Researcher: The target is a LysR substrate-binding domain-containing protein from Streptosporangiaceae, possibly just one domain of it: MPSFVTALGDRRFDLALAYLPFGDQAAWDVVDARADRVVQVLTSAYAAPDGPRPPLPDRPRLILGWHPTGRWHTPEEVSAAALELAFSGDDAVLGVTRPWGDRPA

The starting binder is a nanobody: QVKLQESGGGLVQPGGSLRLSCASSVPVSTLARVGWYRQAPGKQRELVAGINIFGNITYADSVKGRFTISRDDAKNTVFLQMNSLTTEDTAVYYCNARKATLLRPDDYWGQGTQVTVSS

Structure prediction before any mutation:
Amino acid sequence: MPSFVTALGDRRFDLALAYLPFGDQAAWDVVDARADRVVQVLTSAYAAPDGPRPPLPDRPRLILGWHPTGRWHTPEEVSAAALELAFSGDDAVLGVTRPWGDRPA
Amino acid sequence: QVKLQESGGGLVQPGGSLRLSCASSVPVSTLARVGWYRQAPGKQRELVAGINIFGNITYADSVKGRFTISRDDAKNTVFLQMNSLTTEDTAVYYCNARKATLLRPDDYWGQGTQVTVSS
Repeated sequence: MPSFVTALGDRRFDLALAYLPFGDQAAWDVVDARADRVVQVLTSAYAAPDGPRPPLPDRPRLILGWHPTGRWHTPEEVSAAALELAFSGDDAVLGVTRPWGDRPA
Repeated sequence: QVKLQESGGGLVQPGGSLRLSCASSVPVSTLARVGWYRQAPGKQRELVAGINIFGNITYADSVKGRFTISRDDAKNTVFLQMNSLTTEDTAVYYCNARKATLLRPDDYWGQGTQVTVSS
């Protein structure tokens, strides 16, 4: 899924839906500083008991799980889900992460 | 613009079953919420069942255990299976979709399908 957060000098955004799988904390901090609302889109690793801490602990998190049919979620599905969390302020999983705990290592 | 087309309504005896379908012009997997409302004559339109983008389902108390909502993302269709129907279920049933936007949610409605439960 592409990164679609845009920084335009001193410009602020009303909303950022950010997916930065290779971004460092500094990149996340720029997003956090430049948008009133931020949804952090995160891989299913962040749902694991020993998984990484979310980069923006005070912002809603959307965890990308598996689609129930095993396919990838589309960018349209992810952005619609993230937009929903931007307004509700809740955390959520898109799809299923339950088999994660049942999988052999 | 989301267009919704209901089907499956009709006349059924008490205790019978019907299955309503709602076909969407956009992928139902991208809708914040999709579901069914109904309106009986002289009453306010009320929620019957809804399913949100995360798969969470809500039912009105009056239909719990009798009605089942489901979503088929491949067919862009939402279904309402209605079992153990009573005359109190007689109404026009409307499909509704909510799409979140940057400004405010947009609601879209089908034209409705009549369900009549009568001996």

How does it sit?

Modeller: It lies along a helical stretch of the target. Numbering each chain sequentially, CDR1 residues Ser29 and Thr30 meet target Glu77, and CDR2 residues Ile53 and Phe54 cover target Ala80, Ala81 and their neighbours. In CDR3, Ala100 touches target Leu83, while framework Asp73 hydrogen-bonds to target His67. All structures and binding outcomes here are predictions, with no measurements behind them.

Researcher: This design is our parent sequence until another improves on it. Binder Ile53 rests on target Ala80 and Ala81, and Ala100 on Leu83. If we make p.Ile53Val and p.Ala100Gly, do we lose affinity?

Modeller: Yes, predicted affinity falls steeply, and no reliable pose emerges. Both edits remove nonpolar surface, which may loosen the fit.

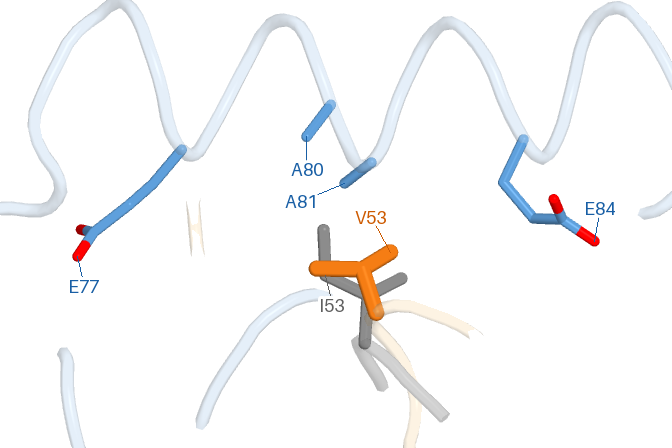
Edit p.Ile53Val near target Ala80 and Ala81, with old side chains gray, new ones orange and target residues blue. These views use one predicted model apiece and draw its polar contacts as dashes; the text counts only contacts that most of the models share.

Researcher: Binder Ser29 hydrogen-bonds to target Glu77, and Phe54 lies against Ala81, Glu84, Leu85 and Ala92. With p.Ser29Tyr and p.Phe54Glu, would binding remain the same?

Modeller: No, it is predicted to decrease greatly, leaving the placement uncertain. Glutamate seems ill-suited to a mostly nonpolar patch beside target Glu84, though the bulky tyrosine could also contribute.

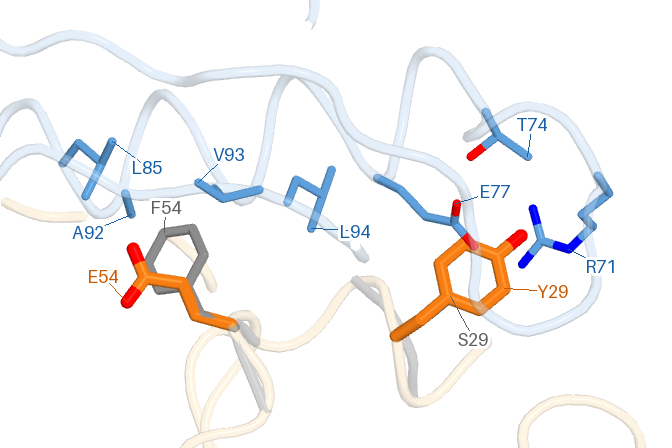
Edits p.Ser29Tyr and p.Phe54Glu, overlaid on the parent's pose, near target Glu77, Leu85 and Ala92.

Researcher: True or false: p.Ile53Val with p.Phe54Ile, over the target's alanine pair and that patch, weakens binding.

Modeller: True, predicted binding is far weaker, without a dependable pose. Both remain hydrophobic, so size or shape probably matters too.

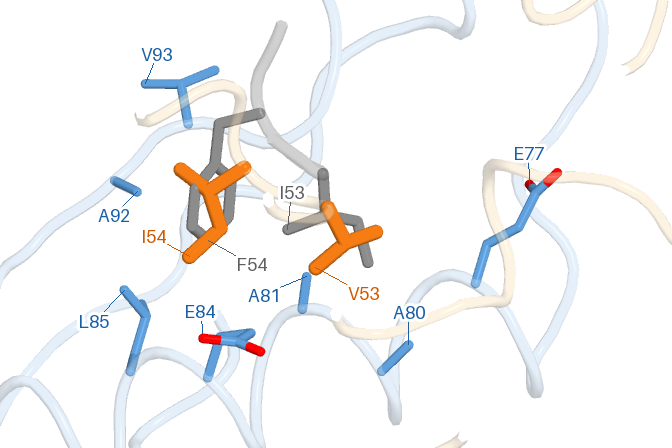
Edits p.Ile53Val and p.Phe54Ile near target Ala80, Ala81 and Leu85.

Researcher: Binder Ala32 grazes target Glu84, and Leu102 brushes Leu15, Leu83 and Phe87. True or false: p.Ala32Arg with p.Leu102Phe would outperform the parent sequence.

Modeller: False, it is expected to underperform badly, with no settled pose. Either larger side chain might crowd the interface.

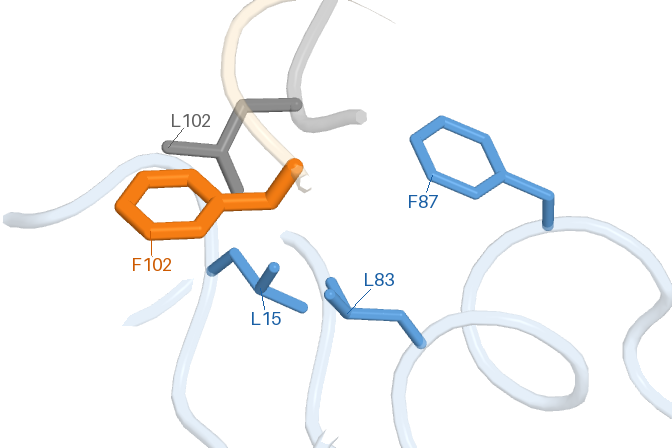
Edit p.Leu102Phe near target Leu15, Leu83 and Phe87.

Researcher: Would p.Ile53Val with p.Phe54Leu, again over target Ala80, Ala81 and Leu85, be worth keeping?

Modeller: No, modelled binding declines sharply and the pose is unresolved. Leucine may not substitute for a flat ring, but the accompanying valine could equally be responsible.

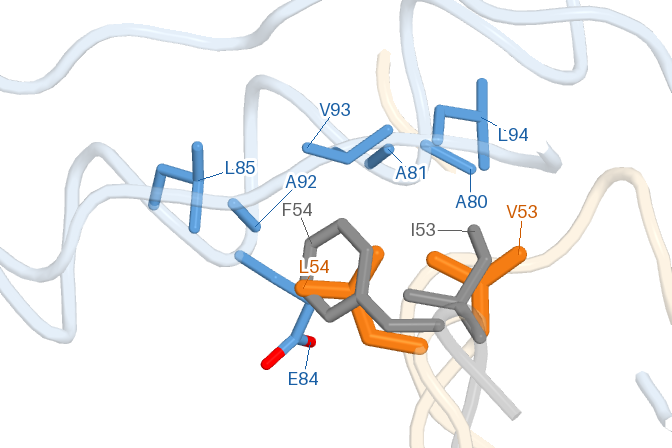
Edits p.Ile53Val and p.Phe54Leu near target Ala81, Leu85 and Ala92.

Researcher: If we make only p.Ile53Tyr, against target Ala80 and Ala81, do we lose affinity?

Modeller: Yes, predicted affinity drops heavily, and no convincing pose remains. Alanines let a partner approach the helix closely, perhaps leaving too little room for tyrosine.

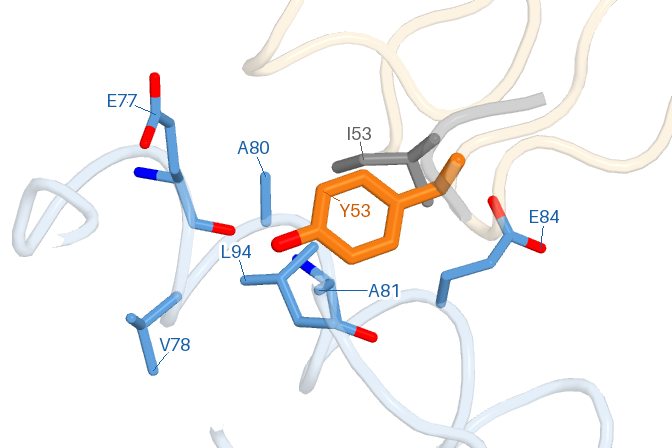
Edit p.Ile53Tyr, overlaid on the parent's pose, near target Ala80 and Ala81.

Researcher: Binder Thr101 only skims target Leu83 and Phe87. With p.Thr101His, plus p.Ile53Arg over the alanines, would binding remain the same?

Modeller: No, computed binding decreases greatly, with no trustworthy placement. A long, charged arginine plausibly mismatches that small nonpolar surface, although the histidine's effect is unknown.

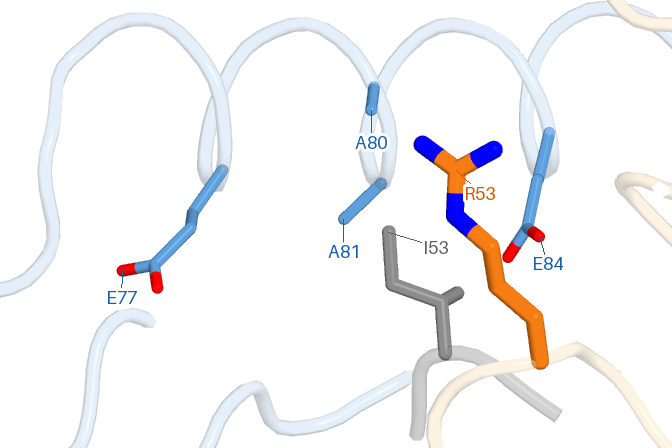
Edit p.Ile53Arg near target Glu77, Ala80, Ala81 and Glu84.

Researcher: Binder Thr30 leans on target Glu76 and Glu77, while Gly55 in CDR2 has no consistent contact. True or false: p.Thr30Ile with p.Gly55Leu weakens binding.

Modeller: False, predicted binding strengthens, and this becomes the parent sequence. Ile30 keeps the same partners, and Leu55 lightly touches target Pro68. Binder Phe54 now reaches target Leu94, suggesting a better-seated loop, although binder Asp73 comes near the like-charged target Glu77.

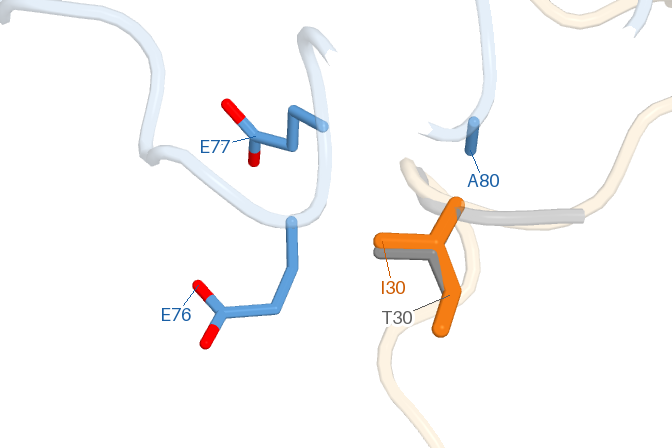
Edit p.Thr30Ile near target Glu76, Glu77 and Ala80.

Researcher: True or false: reverting with p.Ile30Thr, against target Glu76 and Glu77, would outperform the parent sequence.

Modeller: False, the two roughly tie in prediction, and Ile30 stays. Threonine makes the same contacts, which points to Leu55 as the source of the gain. Replacing glycine may steady CDR2.

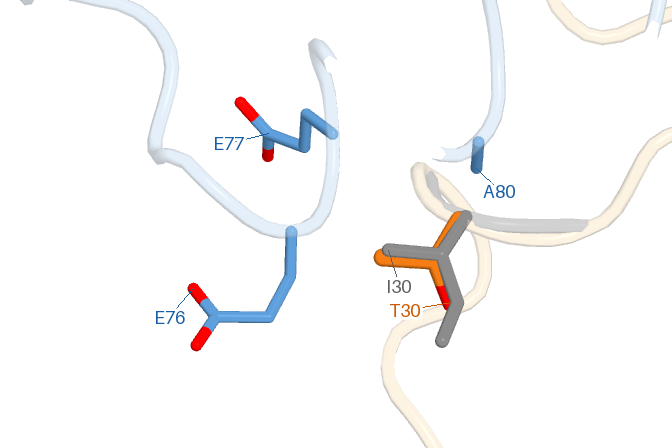
Edit p.Ile30Thr near target Glu76, Glu77 and Ala80.

Researcher: Binder Phe54 now contacts target Leu62, Ala81, Glu84, Leu85, Ala92 and Leu94. Would p.Phe54His be worth keeping?

Modeller: No, predicted binding declines drastically and the pose becomes unreliable. Histidine keeps a ring but is smaller and more polar, probably a poor match for this leucine-rich patch.

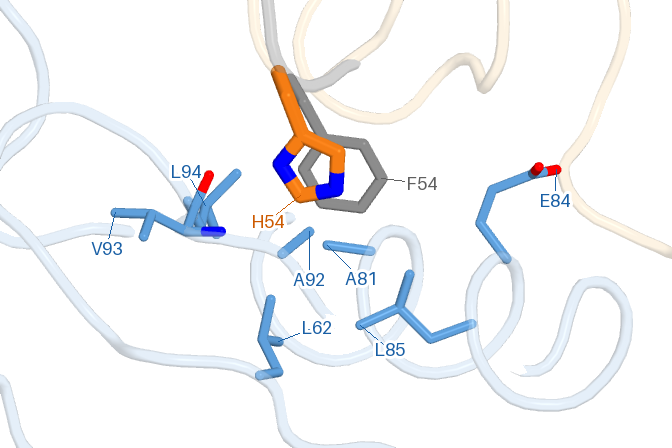
Edit p.Phe54His, overlaid on the parent's pose, near target Leu62, Leu85 and Leu94.

Researcher: Binder Leu55 just grazes target Pro68. If we make p.Leu55Lys, do we lose affinity?

Modeller: Yes, predicted affinity falls a long way, with no clear pose. So light a contact hardly explains that, though charge may be unwelcome here.

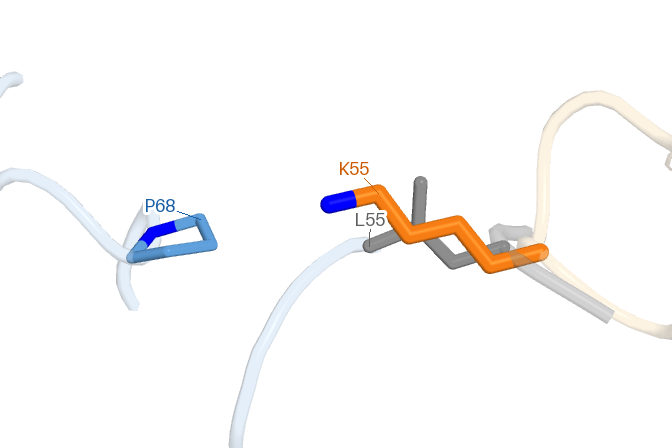
Edit p.Leu55Lys near target Pro68.

Researcher: Binder Ile30 meets target Glu76 and Glu77, and Ala100 meets Leu83. With p.Ile30Phe and p.Ala100Phe, would binding remain the same?

Modeller: No, it is expected to decrease severely, without a credible pose. One or both rings may be too large to fit against the helix.

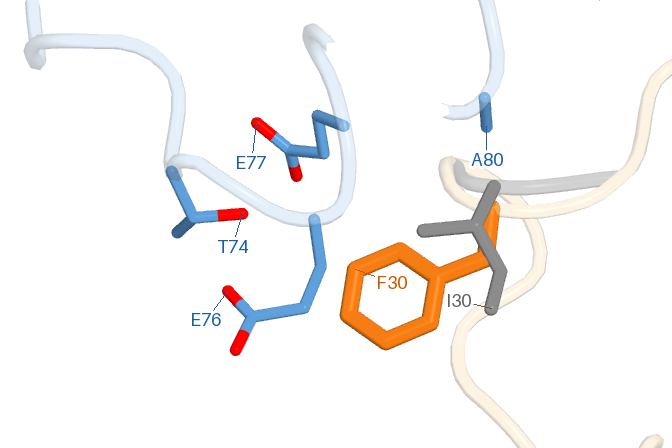
Edit p.Ile30Phe near target Thr74, Glu76 and Glu77.

Researcher: True or false: p.Ser29Arg, replacing the serine hydrogen-bonded to target Glu77, weakens binding.

Modeller: True, modelled binding is much weaker. Arg29 forms a salt bridge with target Glu77 and a hydrogen bond to Thr74, but approaches the positive Arg71. Binder Asp73 also loses target His67, and binder Phe54 loses target Glu84. Repulsion and displacement seem to outweigh the new bonds.

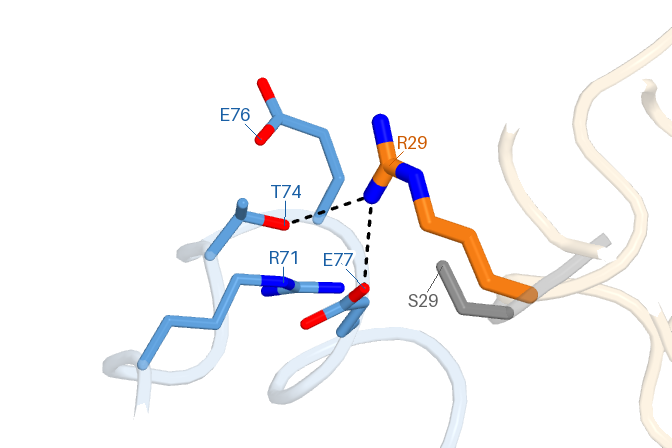
Edit p.Ser29Arg near target Arg71, Thr74 and Glu77.

Researcher: True or false: p.Ser29Pro, at that same contact with target Glu77, would outperform the parent sequence.

Modeller: False, it is predicted to underperform. Proline still touches target Glu77 but cannot donate a hydrogen bond. That likely costs more than is gained by binder Asp73 moving away from the glutamate.

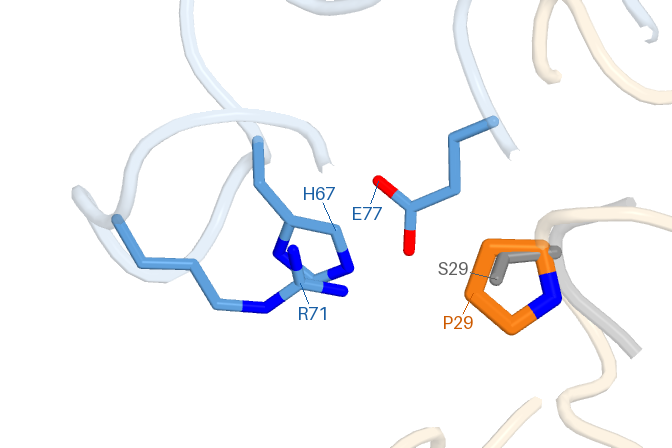
Edit p.Ser29Pro near target His67, Arg71 and Glu77.

Researcher: Binder Pro105, in CDR3, makes no lasting target contact. Would p.Pro105Arg be worth keeping?

Modeller: Yes, predicted binding improves, and this is the new parent sequence. Arg105 forms a salt bridge with target Glu84 and lies against Phe87. Its length and charge appear to suit an acid beside an aromatic ring.

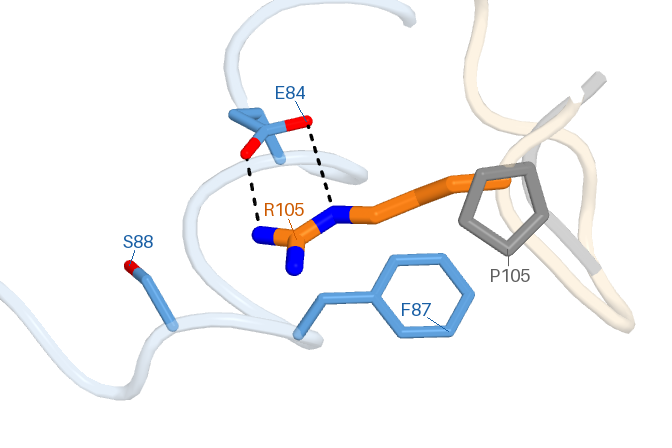
Edit p.Pro105Arg near target Glu84, Phe87 and Ser88.

Researcher: If we make p.Ile30Thr in this background, still against target Glu76 and Glu77, do we lose affinity?

Modeller: No, predicted affinity is essentially kept, and Ile30 stays. The contacts are unchanged, suggesting that either compact, branched side chain serves.

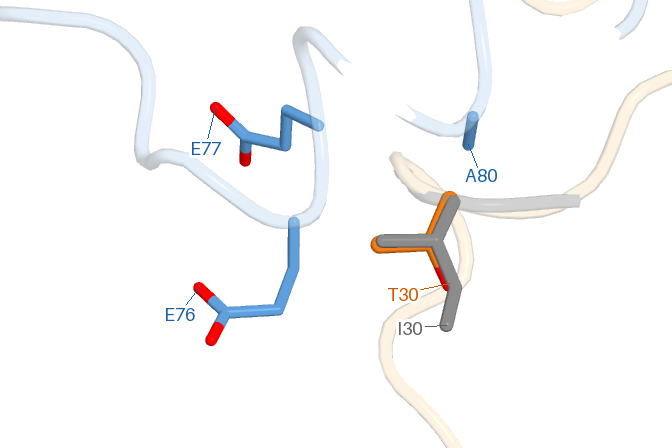
Edit p.Ile30Thr near target Glu76, Glu77 and Ala80.

Researcher: Binder Ala100 now rests on target Phe87. With p.Ala100Thr alone, would binding remain the same?

Modeller: Yes, about the same in prediction, so alanine stays. Thr100 touches target Leu83 and Phe87 and hydrogen-bonds to Glu84, but binder Arg105 loses its contact with that phenylalanine. Gains and losses may cancel.

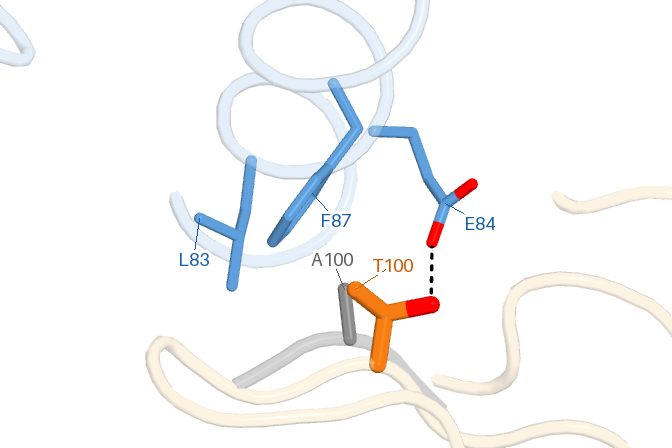
Edit p.Ala100Thr near target Leu83, Glu84 and Phe87.

Researcher: Binder Ala32 sits against target Glu84, and Leu102 brushes Leu15, Arg37, Leu83 and Phe87. True or false: p.Ala32Ile with p.Leu102Thr weakens binding.

Modeller: False, predicted binding is stronger, and both edits enter the parent sequence. Each residue keeps its partners, so the contacts don't explain the gain. Isoleucine may fill space better, or threonine suit the interface's edge, but neither can be credited alone.

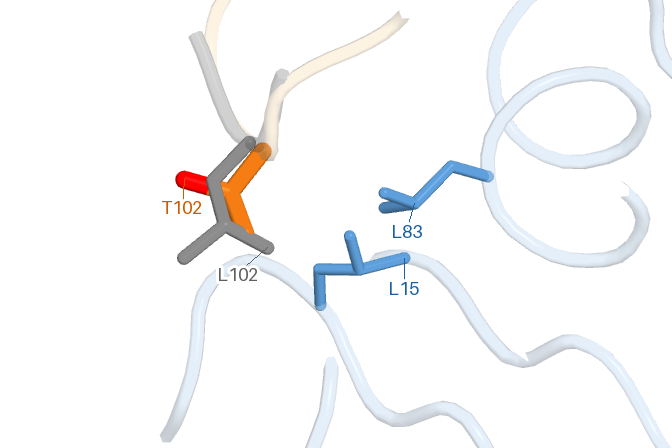
Edit p.Leu102Thr near target Leu15 and Leu83.

Researcher: Binder Arg105 pairs with target Glu84 and touches Phe87. True or false: p.Arg105Phe would outperform the parent sequence.

Modeller: False, it is predicted to underperform by a wide margin. Phe105 touches both residues but cannot form the salt bridge, and binder Ala100 loses target Phe87. Packing apparently cannot replace the charge pairing.

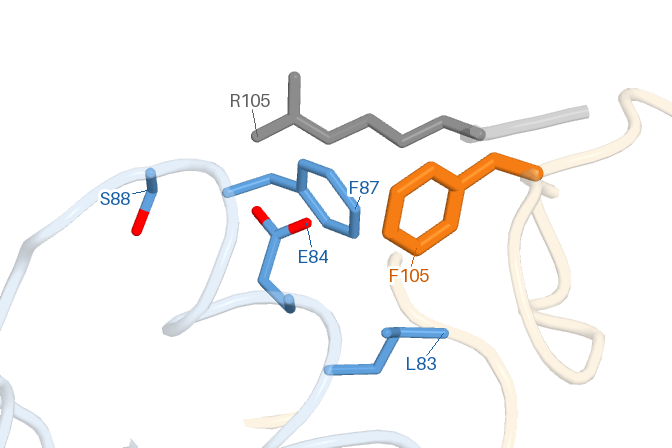
Edit p.Arg105Phe near target Leu83, Glu84 and Phe87.

Researcher: Which design is best overall?

Modeller: The one carrying p.Thr30Ile, p.Ala32Ile, p.Gly55Leu, p.Leu102Thr and p.Pro105Arg. It is predicted to bind far better than the start, with a confidently modelled interface: QVKLQESGGGLVQPGGSLRLSCASSVPVSILIRVGWYRQAPGKQRELVAGINIFLNITYADSVKGRFTISRDDAKNTVFLQMNSLTTEDTAVYYCNARKATTLRRDDYWGQGTQVTVSS

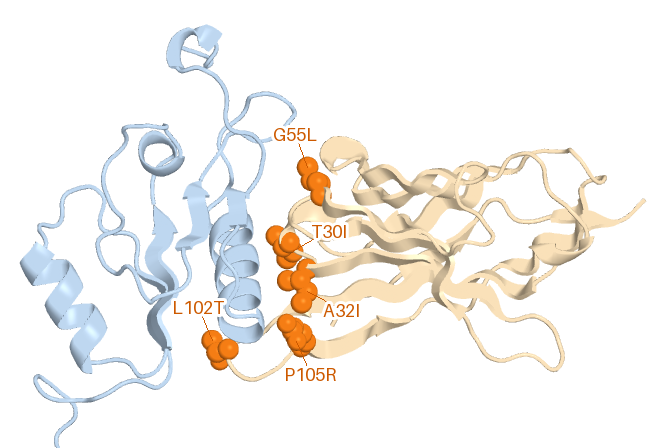
The final complex, with the target pale blue, the binder pale orange and side chains that differ from the start as orange spheres.

Researcher: What does this target want from a binder?

Modeller: The predictions favor a hydrophobic CDR2, with Ile53 on target Ala80 and Ala81, Phe54 on the patch around target Leu62, Leu85, Ala92 and Leu94, and Leu55 alongside. Around that core they favor specific polar pairings, with binder Ser29 meeting target Glu77, binder Asp73 meeting target His67, and binder Arg105 meeting target Glu84. Binder position 30 accepts isoleucine or threonine, position 100 accepts alanine or threonine, and Ile32 with Thr102 helps as a pair.

They disfavor tyrosine at binder position 53, histidine at 54, lysine at 55, arginine or proline at 29, and phenylalanine at 105. Even on this acidic helix, positive charge seems useful only where it reaches a glutamate without meeting a like charge or disturbing neighbouring contacts.